Reading a nanobody interface, edit by edit

The starting design is a nanobody that sits against a mostly helical surface of an HTH araC/xylS-type domain-containing protein from Pseudomonas syringae group genomosp. 3.

Target sequence: MTRDGYRDKGIVRAIEWLKLHYDEPLHVAQLAQLSGMASSTLHHNFRKLTGTSPVQYQKSLRLQAARSLMLTERVDVNTAALRVGYESVAQFGREYARRFGAPPSRDIRYARETGGRRD

Starting nanobody: QVQLQESGGGLVQSGGSLRLSCAASRNIPGLNIKGWYRQAPGNQRELVASILSDGFAVYVDSVKGRFTISRDIAENTVYLQMNSLNPEDTAVYYCKGLLDTPRILEVYWGKGTQVTVSS

Here is the predicted structure of the unmutated complex.
């Protein structure tokens, strides 16, 4: 196995961990340990493979999961935010809008009114 | 509705063993059971063990060497072998699953099974 193969395996493991634990606080030291890397090396290699940082990757996972909860399970905005790990609904709303182009209530109303015809 | 179902809990004397298992109520493509958590009265739910797709397992320090997480991929069932139990292991044990598809990322929890360790 090449050096890149070992590095990629560690980052793949880190991604899987983030997916399983997106709703929990992120502990970068733990993520680095399970990836077999120091924290600075983890950040460098994670960005090289994914284009972003572990923290931003987790944020993206949380926002995606929250949108799915609201669309498929009709969970309200406040409940979705808390369930995916946000401590502030206001912060959730701002980050959601930045990611999806509209605040949660507007985005979900549009999706329901169009019957999901976004793509 | 999909539910995760734990089994194997019960009352056991200190030094004894139990084997927990967890399975989904029906098979859903993309749903994988990945971890065990526990909650003692008055405490927050804590991770006990996680197993990643490559077989890498993570344990909380207090159970290392005593507990083993394992998986039967064909049956989509996850086990927790608990040896050398002590009263501090007394808790409700929950399994955690992750539904991970191109469109959906959702966490599923089991209903919990009581483990009681008497001295």
């Amino acid at each position: 196995m090449t050096r890149d193969g070992y590095r990629d395996k560690g980052i793949v493991r880190a991604i899987e961990w983030l997916k399983l634990h997106y709703d929990e606080p992120l502990h970068v030291a733990q993520l680095a340990q399970l990836s077999g890397m120091a924290s600075s090396t983890l950040h460098h290699n994670f960005r090289k493979l994914t284009g972003t940082s572990p923290v931003q990757y987790q944020k993206s996972l949380r926002l995606q999961a929250a949108r799915s909860l609201m669309l498929t399970e009709r969970v309200d905005v406040n409940t979705a935010a808390l369930r995916v790990g946000y401590e502030s609904v206001a912060q959730f709303g701002r980050e959601y809008a930045r990611r999806f182009g509209a605040p949660p209530s507007r985005d979900i109303r549009y999706a329901r009114e169009t019957g999901g015809r976004r793509d | 509705q999909v539910q995760l179902q734990e089994s194997g809990g019960g009352l056991v004397q200190s030094g004894g063993s139990l084997r927990l298992s967890c399975a989904a109520s029906r098979n859903i493509p993309g749903l994988n059971i990945k971890g065990w958590y526990r909650q003692a009265p008055g405490n927050q739910r804590e991770l006990v063990a996680s197993i990643l797709s490559d077989g890498f397992a993570v344990y909380v320090d207090s159970v290392k060497g005593r507990f083993t997480i394992s998986r039967d991929i064909a049956e989509n069932t996850v086990y927790l072998q608990m040896n050398s139990l002590n009263p501090e292991d007394t808790a409700v044990y929950y399994c955690k699953g992750l539904l991970d598809t191109p469109r959906i990322l959702e966490v599923y929890w089991g209903k919990g099974t009581q483990v009681t360790v008497s001295s």

Residues are numbered sequentially along each chain, without an antibody numbering scheme. The binder's CDR2 loop lies along target R13, E16 and W17, while its framework meets target W17, H21 and E24. CDR1 reaches target E16 and L20, and CDR3 runs from the region around target K19 toward L61 and E73.

All structures and effects here come from computed models and their comparison, not from measurement. Each candidate is judged against the template, the best design so far. Edits always refer to the binder.

1. What does S53G/L98D/E106D do? Result: a large predicted loss. In the template, binder S53 hydrogen-bonds to target E16, and binder L98 rests against target K19 and L20. Removing the hydroxyl or putting an acid beside leucine may be costly, but the candidate cannot be placed reliably, so its contacts are unknown.

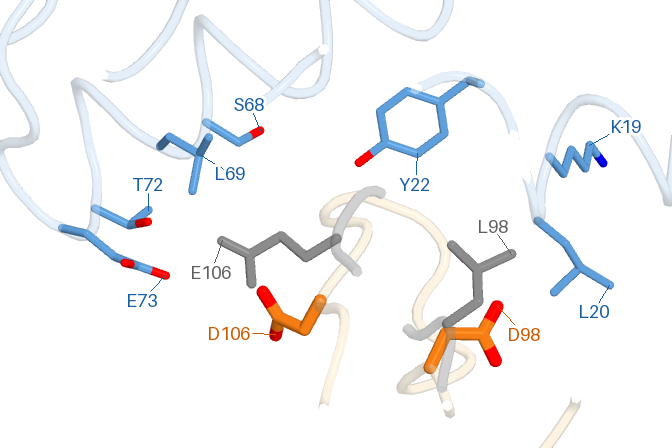
E106D and L98D near target K19, L20 and E73, with old side chains gray, new ones orange and target residues blue. Each close-up shows one of several predicted models, with close polar atoms joined by dashes; the text follows the consensus of the predictions, so the two can differ.

2. How does D54E/F56R fare? Result: it ranks about level. The longer acid keeps the salt bridge to target R13. The new arginine loses target L34 and lies against R13 despite their like charges, which the nearby acid may offset.

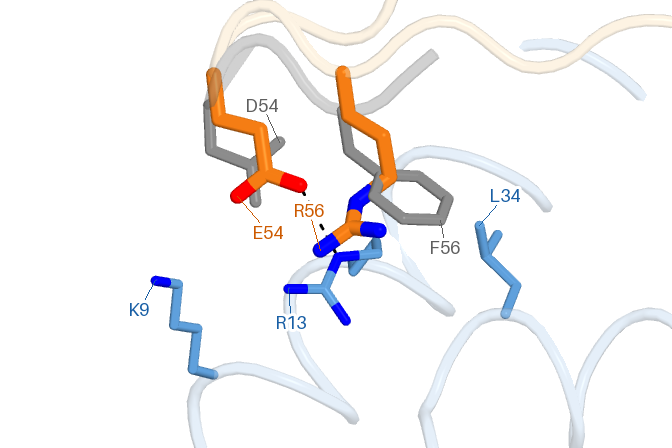
F56R and D54E beside target K9, R13 and L34.

3. What follows from S53T/R103K? Result: little predicted change. Threonine retains a hydroxyl and preserves serine's hydrogen bonding to target E16. Binder position 103 only grazes the target with either side chain.

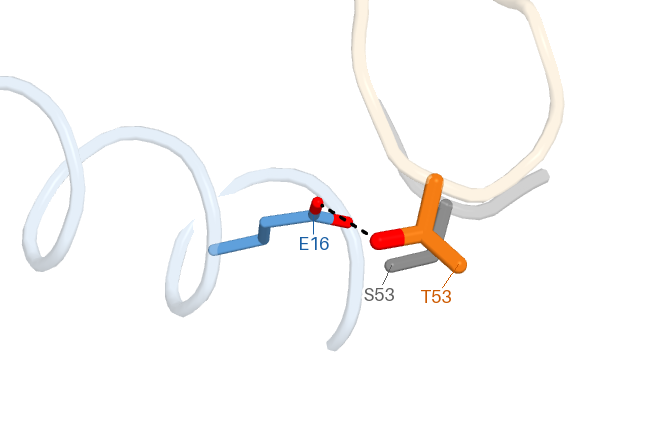
S53T beside target E16.

4. Where does S50R/P102R rank? Result: far lower. Binder S50 fits against target W17 and hydrogen-bonds to H21, whereas binder P102 is peripheral. Arginine may be too bulky for the serine's place, though no dependable pose emerges to check this.

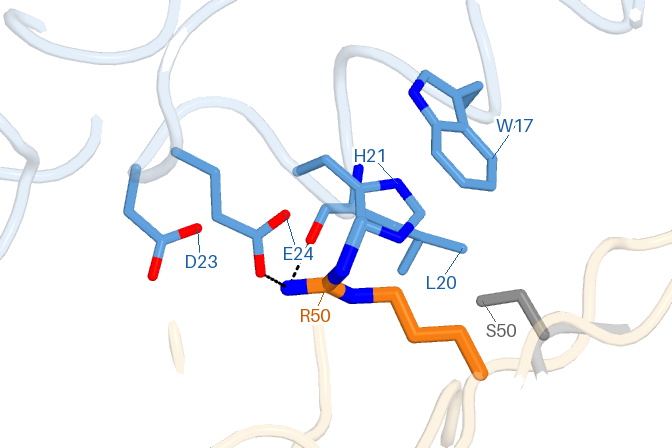
S50R among target W17, L20 and H21.

5. What happens with S50K/L105N/V107L? Result: the modelled interaction gets much weaker. Binder K50 and L107 both reach target L20, but N105 gives up contact with target Y22, and binder Y37 and L47 lose contacts with target H21. Added contacts apparently need not make up for disturbed ones.

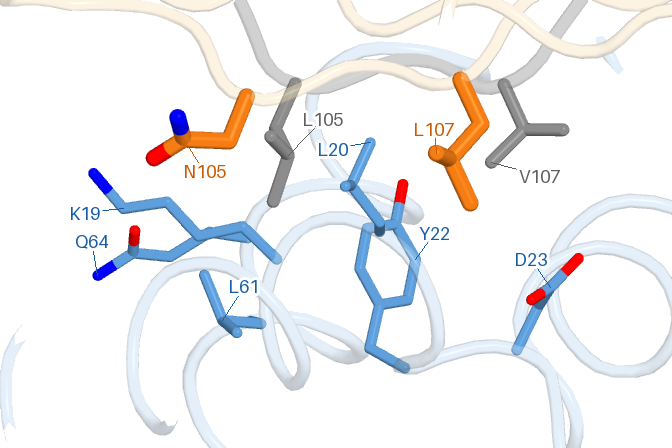
L105N and V107L near target L20, Y22 and L61.

6. How does L52H/D54V/L105F compare? Result: it is predicted to bind far worse, with no reliable placement. Valine cannot keep the salt bridge to target R13, and histidine alters a nonpolar contact with target R13 and E16. The effect of phenylalanine, replacing a leucine beside target Y22 and L61, cannot be separated from these.

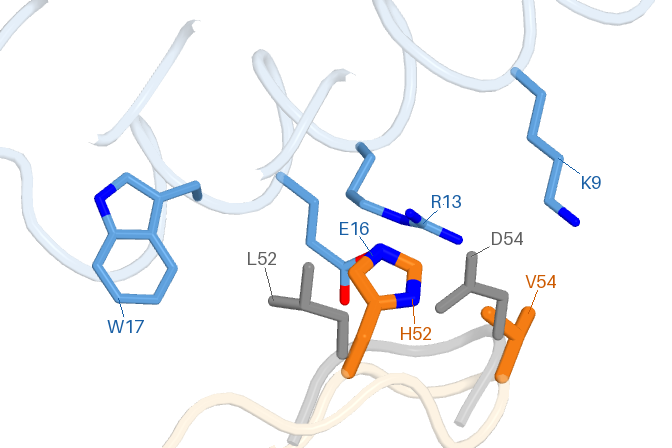
L52H and D54V laid onto the template's pose, near target R13, E16 and W17.

7. What comes of L52Q/V58L/L105R? Result: a large predicted loss. The original residues supply hydrophobic contact with target R13, W17 and Y22, respectively. Making two of them polar or charged is a plausible cause, but the new pose is too uncertain to tell.

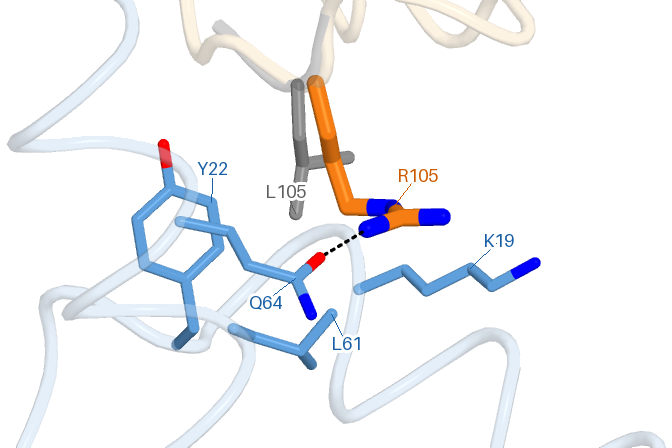
L105R near target K19, Y22 and L61.

8. What is the effect of F56Y/E106R? Result: a predicted gain, and this becomes the template. Tyrosine keeps the ring's contacts with target R13 and L34. Binder E106 sits near the like charge of target E73; arginine instead forms a salt bridge there and hydrogen-bonds to target S68 and T72. Relieving that repulsion is a likely contribution, although the edits come together.

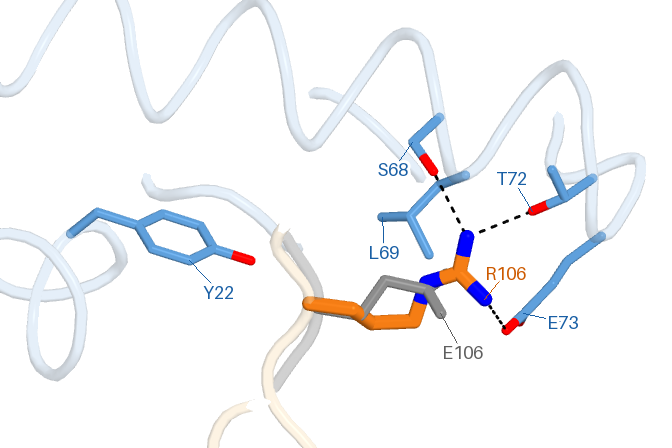
E106R beside target S68, L69, T72 and E73.

9. How does L98G/L105D fare? Result: it ranks lower. Glycine gives up most of leucine's contact with target K19 and L20. Aspartate gains a salt bridge to target K19 but leaves Y22, suggesting that a charge pair does not repay the lost nonpolar contact.

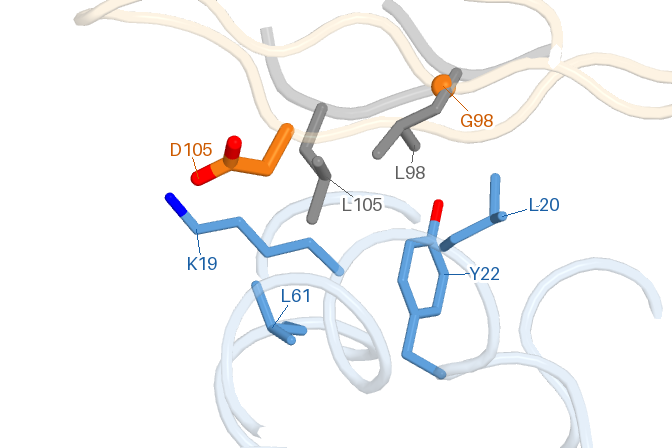
L105D and L98G near target K19, L20 and Y22.

10. What does K96Y/L98D do? Result: it is expected to hurt badly, and the binder finds no trustworthy position. In the template, binder K96 pairs with target D23 and E24. Replacing that positive charge while adding an acid nearby probably suits this acidic loop poorly.

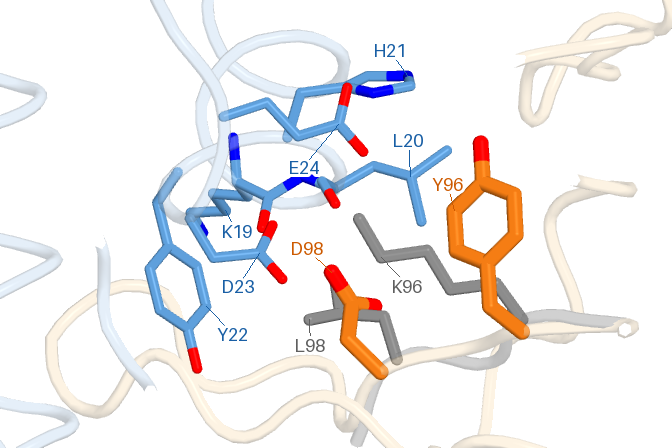
K96Y and L98D laid onto the template's pose, near target L20, D23 and E24.

11. Where does S53K/Y56E rank? Result: about level with the template. Lysine loses the hydrogen bonds to target E16, while glutamate trades ring contacts for a salt bridge to target R13. These changes may cancel.

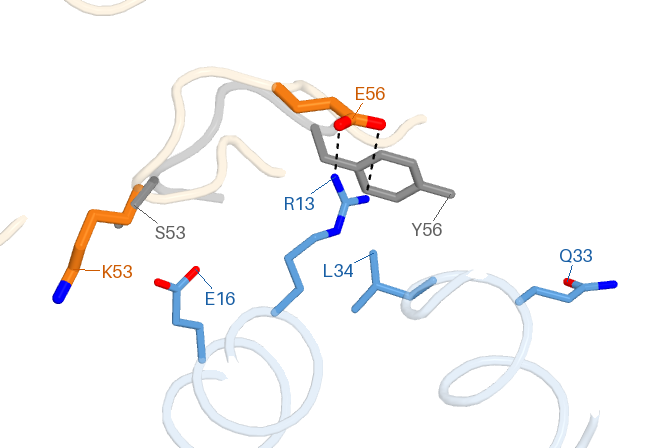
Y56E and S53K near target R13, E16 and L34.

12. What happens with L52N/Y56R/L105K? Result: the modelled interaction gets far weaker, and the pose is unresolved. Both leucines, one against target R13, E16 and W17 and the other against target Y22 and L61, give way to polar side chains. They seem likelier causes than arginine 56, which candidate 2 tolerates.

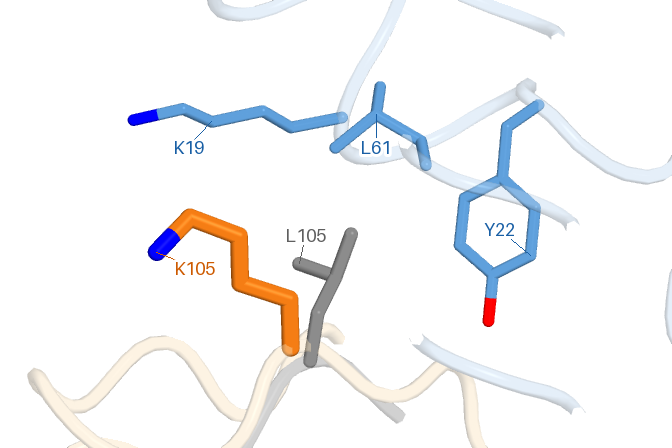
L105K near target K19, Y22 and L61.

13. What follows from K34G? Result: it is predicted to bind better and is carried forward. Glycine loses the salt bridge to target E16 and only brushes L20. Elsewhere, binder S50 regains a hydrogen bond to target H21, and binder D100 and T101 reach target R118. Removing the long side chain may let the surfaces settle together.

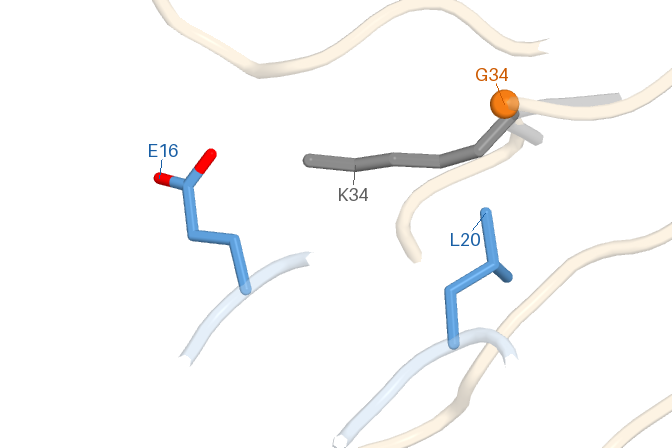
K34G beside target E16 and L20.

14. How does G34K/Y56F/R106A compare? Result: no clear predicted change. Lysine recovers target E16, phenylalanine keeps target R13, and alanine touches target L69 without arginine's polar bonds. This candidate is simply the starting design with alanine at 106, yet it matches the template, suggesting that removing the acid matters more than supplying arginine.

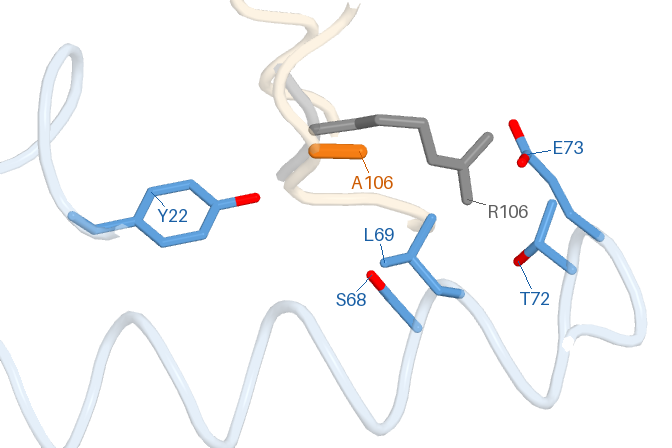
R106A near target S68, L69 and E73.

15. What comes of D100E/L105F/R106A? Result: the modelled interaction gets stronger, making this the template. Glutamate keeps the salt bridge to target K19. Phenylalanine retains target L61 and A65, extends to K19, Y22 and Q64, and gains a backbone hydrogen bond with S68. Alanine leaves target E73, which binder Y108 now engages. The ring may fill this patch better, though no edit is isolated, and candidate 6 carries it with very different results.

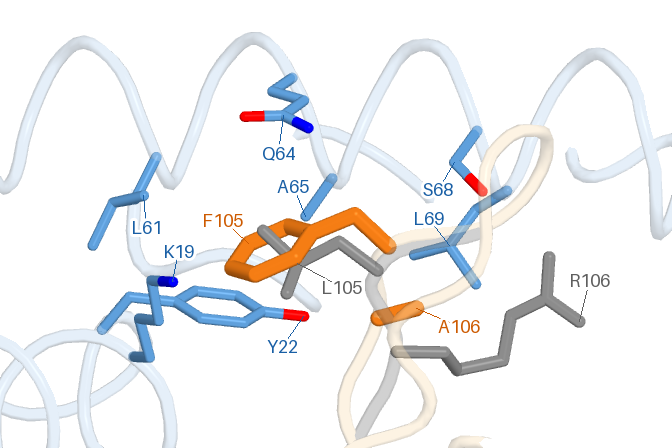
L105F and R106A among target Y22, L61, Q64 and L69.

16. What is the effect of Y56F/G97V? Result: the ranking hardly moves. Phenylalanine stays against target R13 while losing L34, and binder position 97 still only skims target L20. The tyrosine hydroxyl appears dispensable.

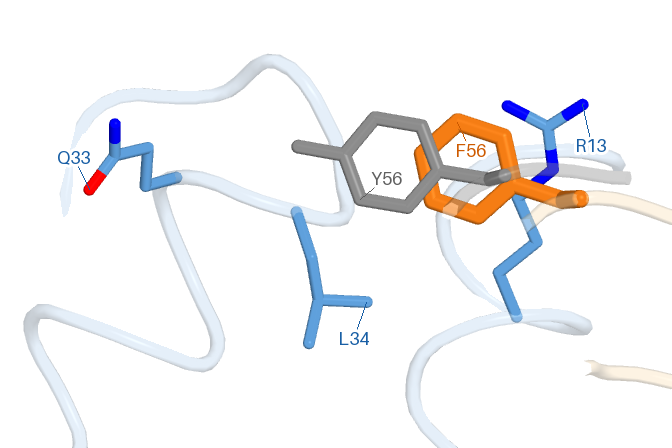
Y56F near target R13, Q33 and L34.

17. How does G35I/L98M/Y108R fare? Result: it ranks far lower. Arginine forms a salt bridge to target E73, but methionine makes only glancing contact with target K19. Isoleucine presses against target L20 and H21, while binder Y37, L47 and K96 each lose a contact, so crowding is a possible cause.

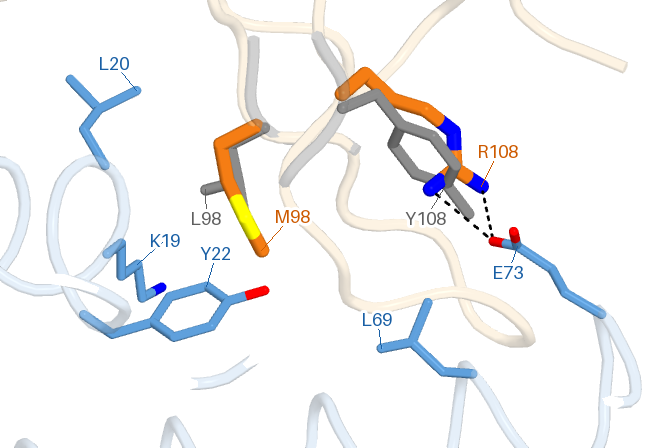
L98M and Y108R near target K19, L20 and E73.

18. What does I104V do? Result: predicted binding stays about the same. The shorter side chain loosens its contact with target T72, which suggests that this contact contributes little.

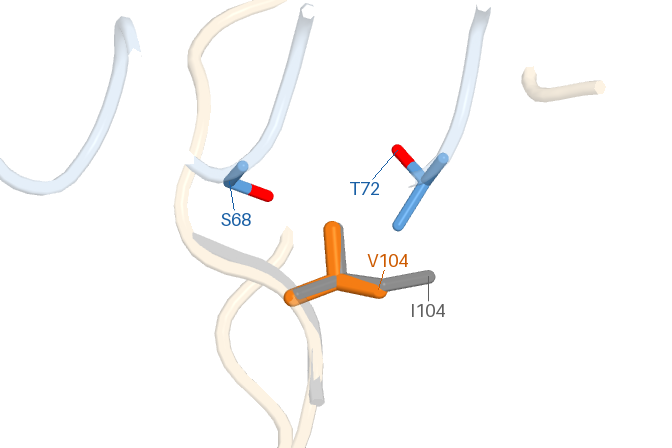
I104V beside target S68 and T72.

The best design is candidate 15, which carries K34G/F56Y/D100E/L105F/E106A relative to the start. It ranks far higher than the starting design, and its interface is predicted with confidence.

Final sequence: QVQLQESGGGLVQSGGSLRLSCAASRNIPGLNIGGWYRQAPGNQRELVASILSDGYAVYVDSVKGRFTISRDIAENTVYLQMNSLNPEDTAVYYCKGLLETPRIFAVYWGKGTQVTVSS

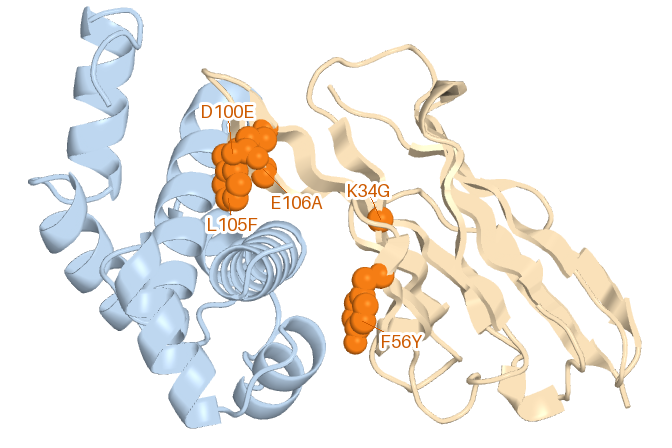
The final complex, with the target pale blue, the binder pale orange and side chains that differ from the start as orange spheres.

Against target R13 through E24, the predictions favor keeping the binder's original core. That means a small polar S50 alongside Y37 and L47 at target H21, hydrophobic L52 and V58 at target W17, and a positive K96 for target D23 and E24. Binder L98 lies against target K19, and acids at binder 54 and 100 pair with target R13 and K19. Most of this evidence comes from combined edits or from contacts alone.

The predictions also favor glycine over lysine at binder 34, a large hydrophobic side chain at 105 against target Y22 and L61, and alanine or arginine at 106. Binder positions 53, 56, 103 and 104 allow some variation. The changes to avoid, by these predictions, are an acid facing target E73, long basic side chains at binder 50, polar replacements at 52 or 105, loss of K96 or L98, and possibly added bulk at 35.